# Changing a minibinder against a Chloroflexia glutaredoxin

The binder covered one helix of the target, a glutaredoxin family protein from a Chloroflexia bacterium, and the loops beside it. This surface combined small side chains, a few polar ones and a phenylalanine. All structures and binding changes here were computed, and none was measured in the lab.

Target: MPNMQSKPILYTQADCAESAKVRSWLTDHGIDFTERDASADVEAAQTLAATGTFATPLLVTEKTKVLGFRPEALEVALQLSG

Starting 79-residue binder: QSKKRRLLYEIFKEMLKFLQSGTPSPSEIDSMQNLSTPLMAIFAGEGKLKLKIKPKKRSKTSKKELKKELKENIKILEN

Co-folded model of the target and the binder:
Amino acid sequence: MPNMQSKPILYTQADCAESAKVRSWLTDHGIDFTERDASADVEAAQTLAATGTFATPLLVTEKTKVLGFRPEALEVALQLSG
Amino acid sequence: QSKKRRLLYEIFKEMLKFLQSGTPSPSEIDSMQNLSTPLMAIFAGEGKLKLKIKPKKRSKTSKKELKKELKENIKILEN
């Protein structure tokens, strides 16, 4: 059965090399995701603050959050199979 | 608008709380610094206050310096 979780959200900020790495990684893996720029969108920044995590990039799924560019953690969070 | 001011106030209060009660990593300190400046610029760009926005300095940010900046931003947003 396909995974029925909500679309992941990537919280980024401008001029951030790690944000760009995660964005490219998600795109290369064909992941359908929503990106929110916490440096330009006050509501996105508020949501980021509510998680208690003030660093980007932060990938949020229904089950977990992945901070930074960590491919193995991203694979687990997105339930990717090898 | 007053909703954006209220949201920014809450964001900076949460950042300050995190600095006071935790031990943020250097990357978390840098991220908070890099968020605070453009977020305040959004507020200033709406013309709600006449702000003197200092030139962006990309020097090393300490926890003490970030705390001071957050307190100043919170004070501005309260008015």

Binder helix 1 lay along the target's V42 to A49 and reached its F54. Helix 2 met target Q13, A38 to A40, V42, A45, F54 and A55. Each step was compared with the working design, the best so far.

## 1. F18→M

Binder F18, in helix 1, rested against target F54. Put simply, F18→M made the binder stick more tightly in the prediction, and it was kept. Methionine touched target G52 and F54, while binder I11 and L35 also reached F54. A flexible chain may have let its neighbours settle around the ring.

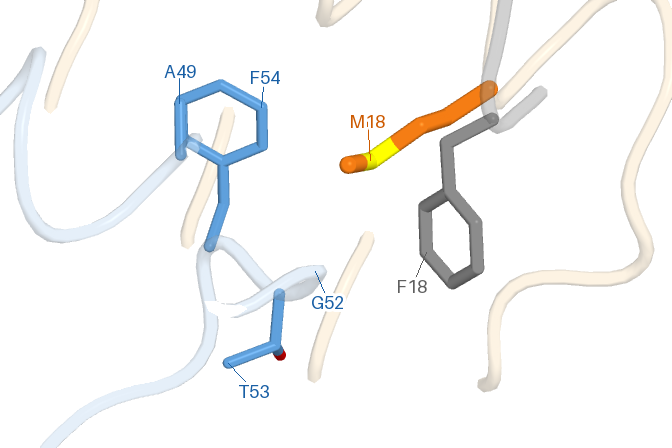
F18→M near target G52 and F54, with the old side chain gray, the new one orange and target residues blue. Each close-up shows one of several predicted models, with close polar atoms joined by dashes; the discussion ignores those that don't recur across predictions.

## 2. S31→D + L35→M

In helix 2, S31 hydrogen-bonded to target Q13 and the F54 backbone, and L35 touched Q13, A38, S39 and F54. After both changes, predicted affinity was lower. Aspartate lost the backbone bond, and methionine traded target Q13 and S39 for L48. Either loss could have mattered.

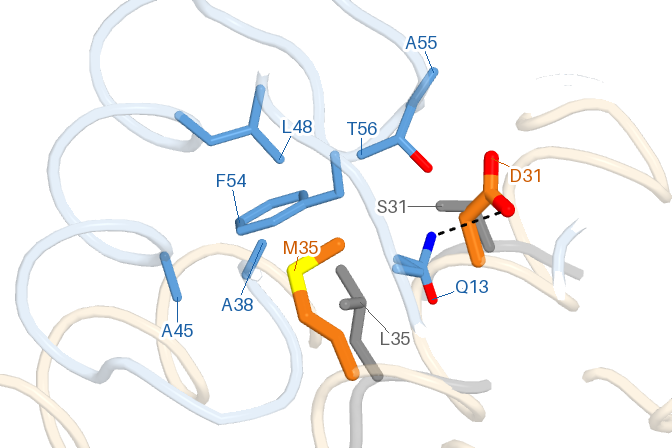
S31→D + L35→M near target Q13, A38, L48 and F54.

## 3. I11→F + M15→V

In helix 1, I11 touched target A45, Q46 and F54, and M15 also met F54. The modelled variant was seemingly a weaker binder. Valine retained its contact, but binder F11 reached only target A45 and A49, and binder L35 left F54. Poorer enclosure of that ring was a possible cause.

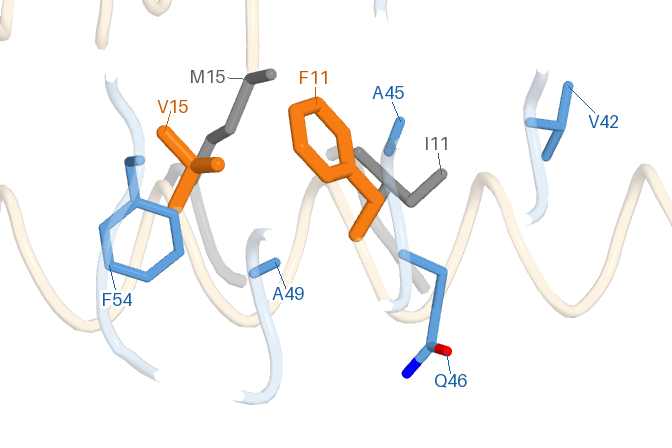
I11→F + M15→V near target A45, A49 and F54.

## 4. I11→F + L35→F

Binder I11 and L35 flanked target F54 from separate helices. Put simply, the pair left the binder predicted to stick about as before. Binder F11 touched target A45, A49 and F54, while F35 touched Q13, A38 and L48. The larger rings apparently exchanged contacts without a net benefit.

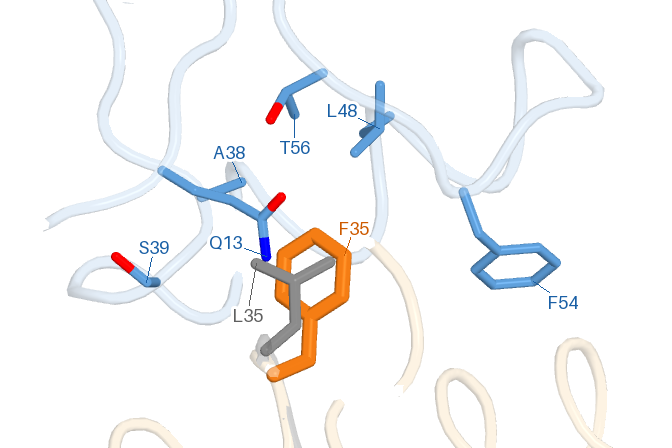
L35→F near target Q13, A38 and L48.

## 5. M32→K

Binder M32, in helix 2, lay against target F54. After M32→K, predicted affinity was far lower. The binder could not be placed reliably, so its contacts were unknown. Putting a charge into the nonpolar shell around the ring was probably costly.

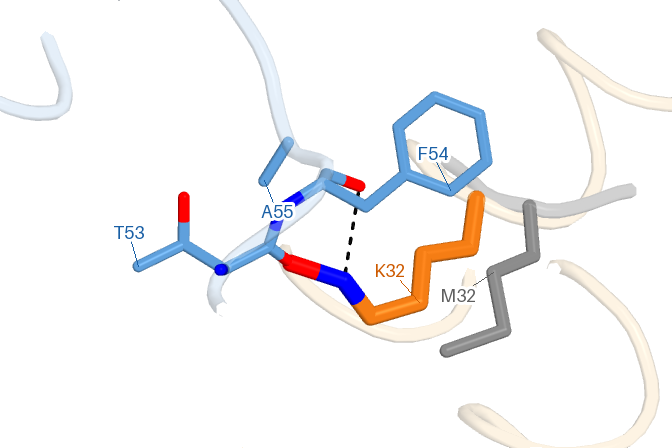
M32→K near target T53, F54 and A55.

## 6. L39→N

Binder L39, in helix 2, covered target V42 and A45. The L39→N variant was seemingly a weaker binder in the model. Asparagine hydrogen-bonded to the target backbone at A38 and V42, but those bonds apparently did not repay the loss of leucine's nonpolar fit.

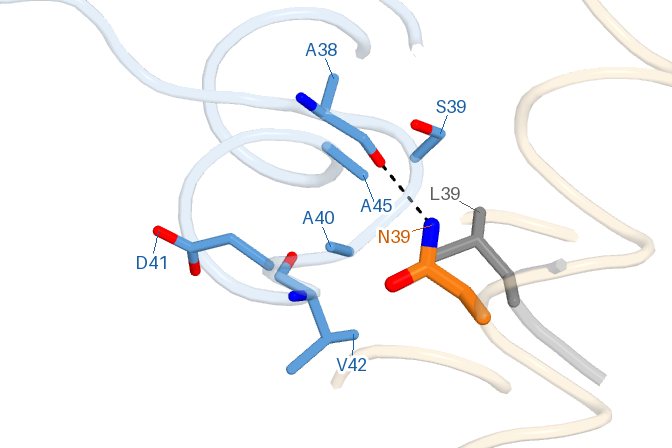
L39→N near target A38, V42 and A45.

## 7. I11→Y

Binder I11 sat among target A45, Q46 and F54. Put simply, I11→Y was predicted to make the binder stick far less tightly. Tyrosine touched target A45, A49 and F54, as phenylalanine had in step 4, and binder L35 lost F54. Its extra hydroxyl may have suited this nonpolar spot poorly.

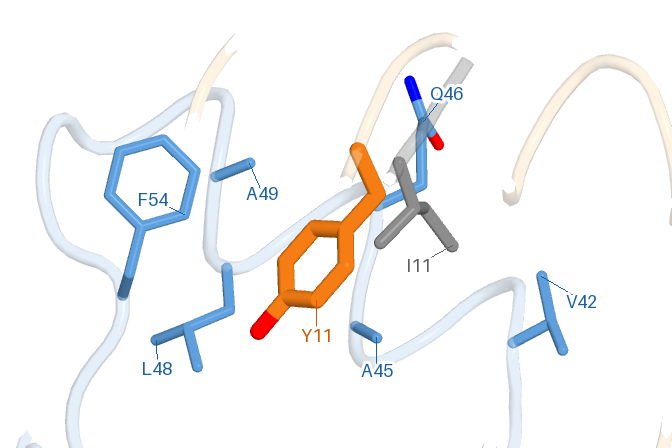
I11→Y near target A45, A49 and F54.

## 8. I11→V + E28→R

Binder I11 met the target helix and F54, while E28, in helix 2, hydrogen-bonded to target T53. After these changes, predicted affinity was about the same. Valine retained all of isoleucine's partners, and arginine bonded to the target's T53 backbone, so both plausibly filled the old roles.

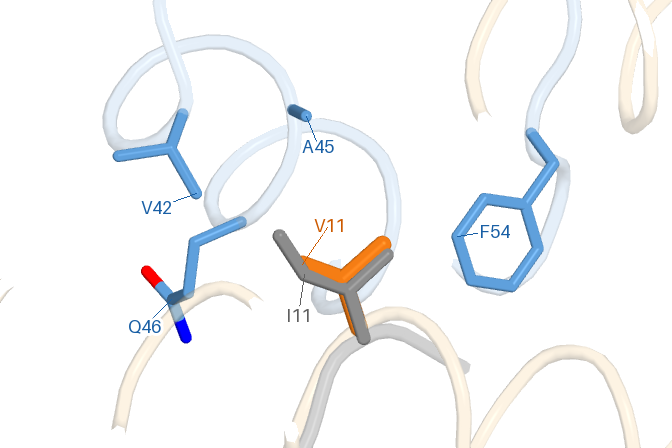
I11→V near target A45, Q46 and F54.

## 9. I11→V + M18→K + S31→D + L66→V

Binder I11, M18 and S31 all contacted target F54, while L66, in helix 3, had no lasting target contact. The modelled variant was seemingly no different as a binder. Those F54 contacts disappeared, but lysine bonded to the target backbone at G52 and aspartate at T56, perhaps compensating.

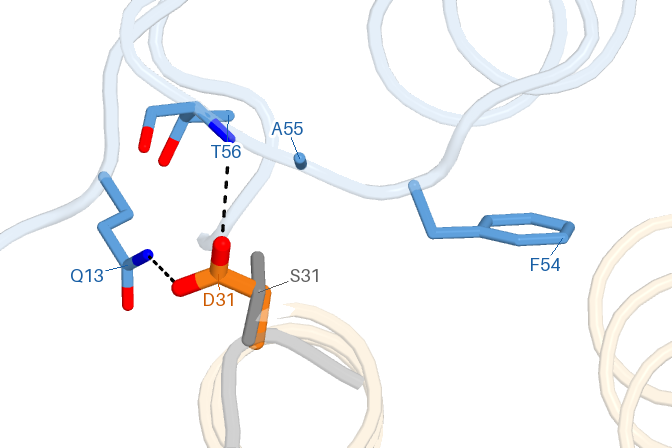
S31→D near target Q13, A55 and T56.

## 10. M15→Q + E28→M

Binder M15 leaned on target F54, and E28 bonded to T53. Put simply, the pair gave a far looser predicted hold. No dependable binding position emerged. Added polarity beside the ring or the loss of a bonding side chain could have been responsible.

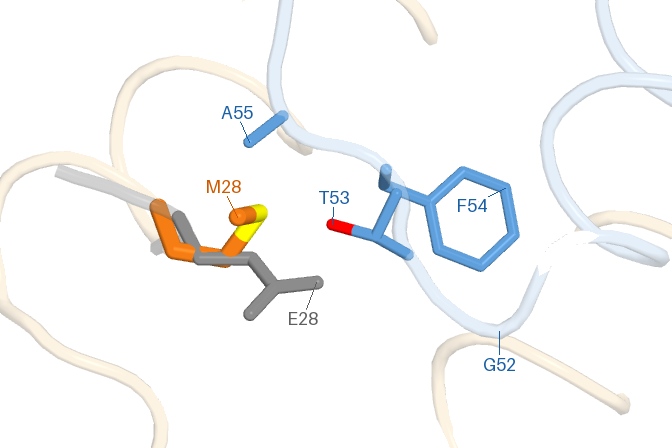
E28→M near target T53 and F54, with the variant overlaid on the earlier design's pose.

## 11. I11→P

Binder I11 bridged target A45, Q46 and F54 from within helix 1. After I11→P, predicted affinity was far lower, and the complex was too uncertain to interpret. Proline lacks the backbone hydrogen that a helix needs and probably disrupted this one.

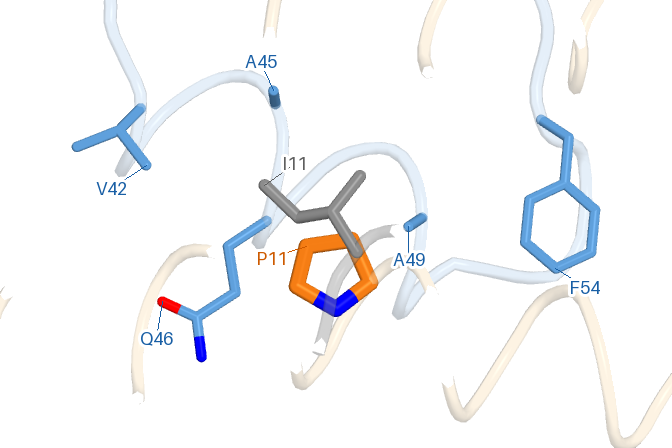
I11→P near target A45, Q46 and F54.

## 12. L7→Q + L8→M + S31→V + L39→Y

Binder L7, L8 and L39 surrounded target V42, and S31 bonded to Q13 and F54. The modelled variant was seemingly a much weaker binder, with no trustworthy placement. Disturbing the V42 cluster while removing serine's hydroxyl may have been too much, though no single change could be blamed.

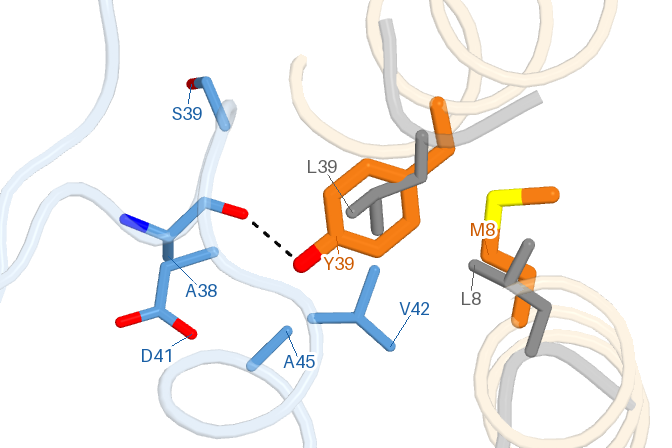
L8→M and L39→Y near target V42 and A45.

## 13. L16→V + M18→K

Binder L16, in helix 1, made no consistent target contact, while M18 touched target G52 and F54. Put simply, the binder was expected to stick about as before. Lysine again bonded to the target's G52 backbone, possibly offsetting the F54 contacts lost at binder positions 11, 14 and 18.

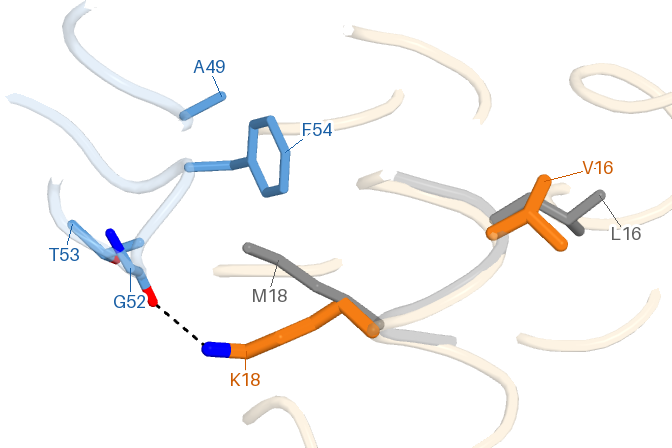
L16→V + M18→K with target G52, T53 and F54.

## 14. L7→I + P38→H

Binder L7, in helix 1, touched target V42, and P38, in helix 2, touched S39. After the pair, predicted affinity was higher, and both were carried forward. Isoleucine added target Q46, histidine hydrogen-bonded to D15, and binder N34 gained bonds to Q13 and the A14 backbone. Removing proline may also have eased helix 2, but neither change was isolated.

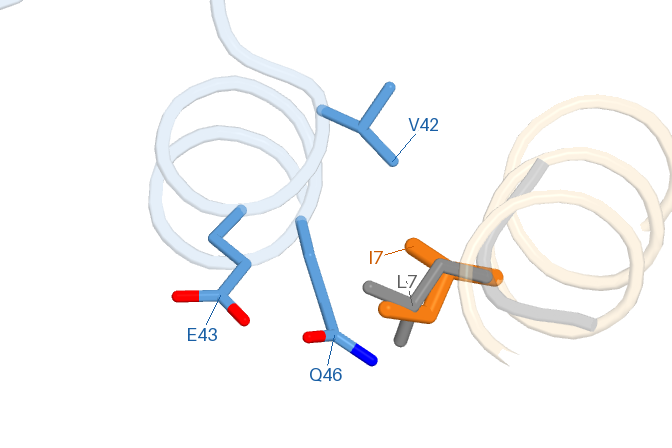
L7→I near target V42, E43 and Q46.

## 15. M15→F + H38→Q + L39→H + R58→D

Binder M15 touched target F54, H38 bonded to D15, and L39 covered S39, V42 and A45. The binder's loop residue R58 made no stable contact. The modelled variant was seemingly a far weaker binder. Phenylalanine still met target F54, but glutamine lost the D15 bond, and histidine bonded to the A38 backbone while leaving A45. As in step 6, polarity at binder position 39 may have hurt.

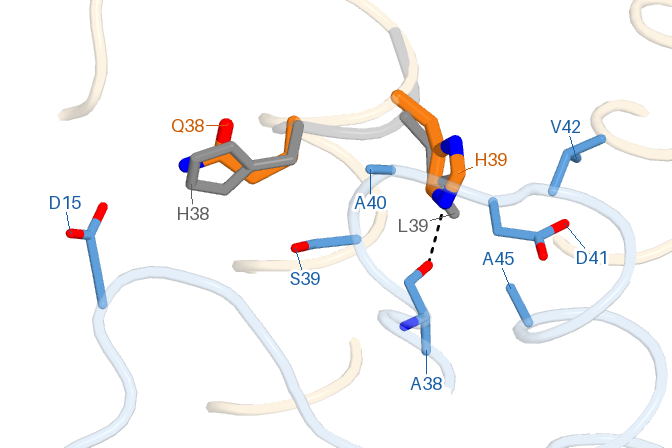
H38→Q and L39→H near target D15, A38 and V42.

## 16. L8→F + E28→S + L35→M + L39→M

Binder L8 touched target V42, E28 bonded to T53 and the F54 backbone, and L35 and L39 spanned Q13, A38, S39, V42, A45 and F54. Put simply, the predicted grip became far weaker. Binder F8 retained target V42 and M35 kept only F54, while S28 and M39 merely grazed the target. Helix 2 had apparently lost much of its hold.

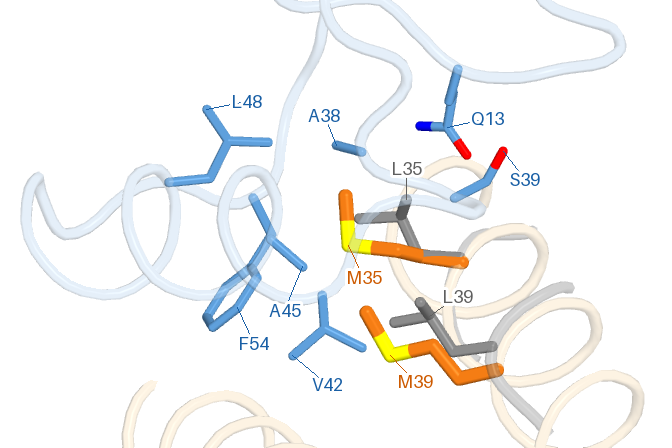
L35→M and L39→M near target A38, S39 and F54.

## 17. E28→I + S31→Y

Binder E28 and S31 hydrogen-bonded to target T53 and Q13 respectively, and both to the F54 backbone. After the changes, predicted affinity was far lower. The binder shifted, bringing both new side chains against target V42. Lost hydrogen bonds and tyrosine's bulk may have dislodged helix 2.

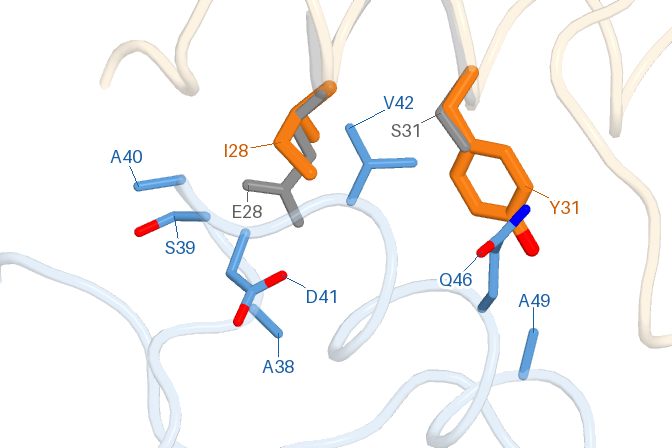
E28→I + S31→Y near target A40, V42 and Q46, with the old binder overlaid on the new pose.

## 18. K3→R + I11→V + I42→K + K60→S

In helix 1, K3 formed a salt bridge with target E43, and I11 met A45, Q46 and F54. I42, in helix 2, touched target A40, and the binder's loop residue K60 had no regular partner. The modelled variant was seemingly a stronger binder and became the working design. Every position kept the same partners, so the contacts did not explain the gain.

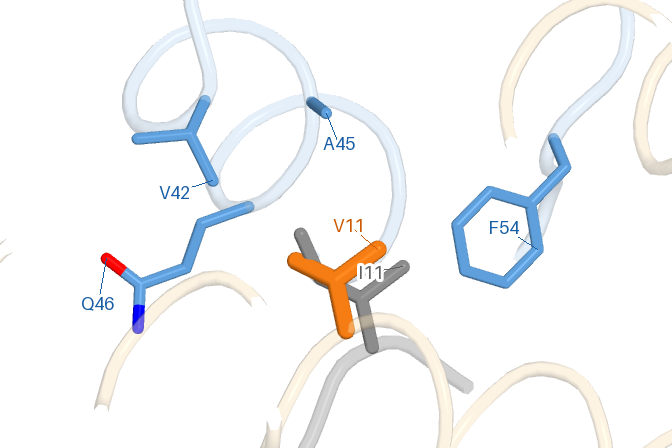
I11→V near target V42, A45, Q46 and F54.

## 19. L35→I

Binder L35 touched target Q13, A38, S39 and F54. Put simply, L35→I left predicted binding about the same, and leucine stayed. Isoleucine kept only target Q13 and A38, but new contacts from binder E28 to A55 and L39 to D41 may have compensated.

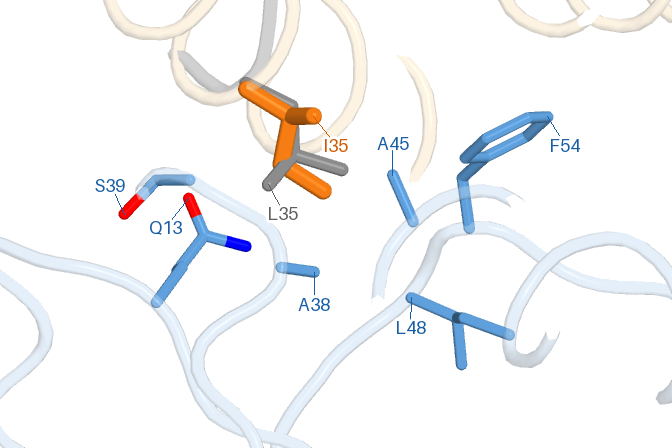
L35→I near target Q13, A38 and F54.

## What the predictions favored

The best design came from step 18 and carried K3→R + L7→I + I11→V + F18→M + P38→H + I42→K + K60→S. Its interface was modelled with confidence, and its predicted binding was far stronger than at the start.

Final binder: QSRKRRILYEVFKEMLKMLQSGTPSPSEIDSMQNLSTHLMAKFAGEGKLKLKIKPKKRSSTSKKELKKELKENIKILEN

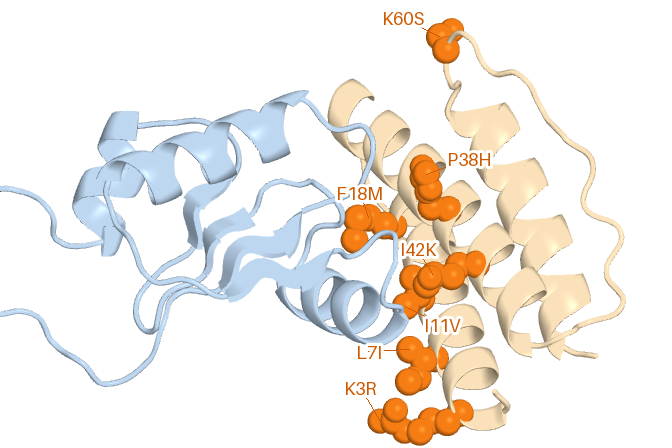
The final complex, with the target pale blue, the binder pale orange and side chains differing from the start as orange spheres.

The predictions favored nonpolar cover for two target residues. F54 was enclosed by valine or isoleucine at binder position 11, methionines at 15, 18 and 32, and leucine at 35, although 18 and 35 tolerated some alternatives. V42 was covered by aliphatic side chains at binder positions 7, 8 and 39.

Polar contacts framed these patches in the favored model. Binder E28 and S31 bonded to the target's T53–F54 loop, S31 and N34 to Q13, and H38 to D15, while a positive residue at position 3 paired with target E43.

The clearest things to avoid, according to the predictions, were lysine at binder position 32, tyrosine or proline at 11, and asparagine at 39. Combinations that replaced L39 or removed hydrogen-bonding side chains at 28 or 31 also fared poorly, though their individual costs remained unresolved.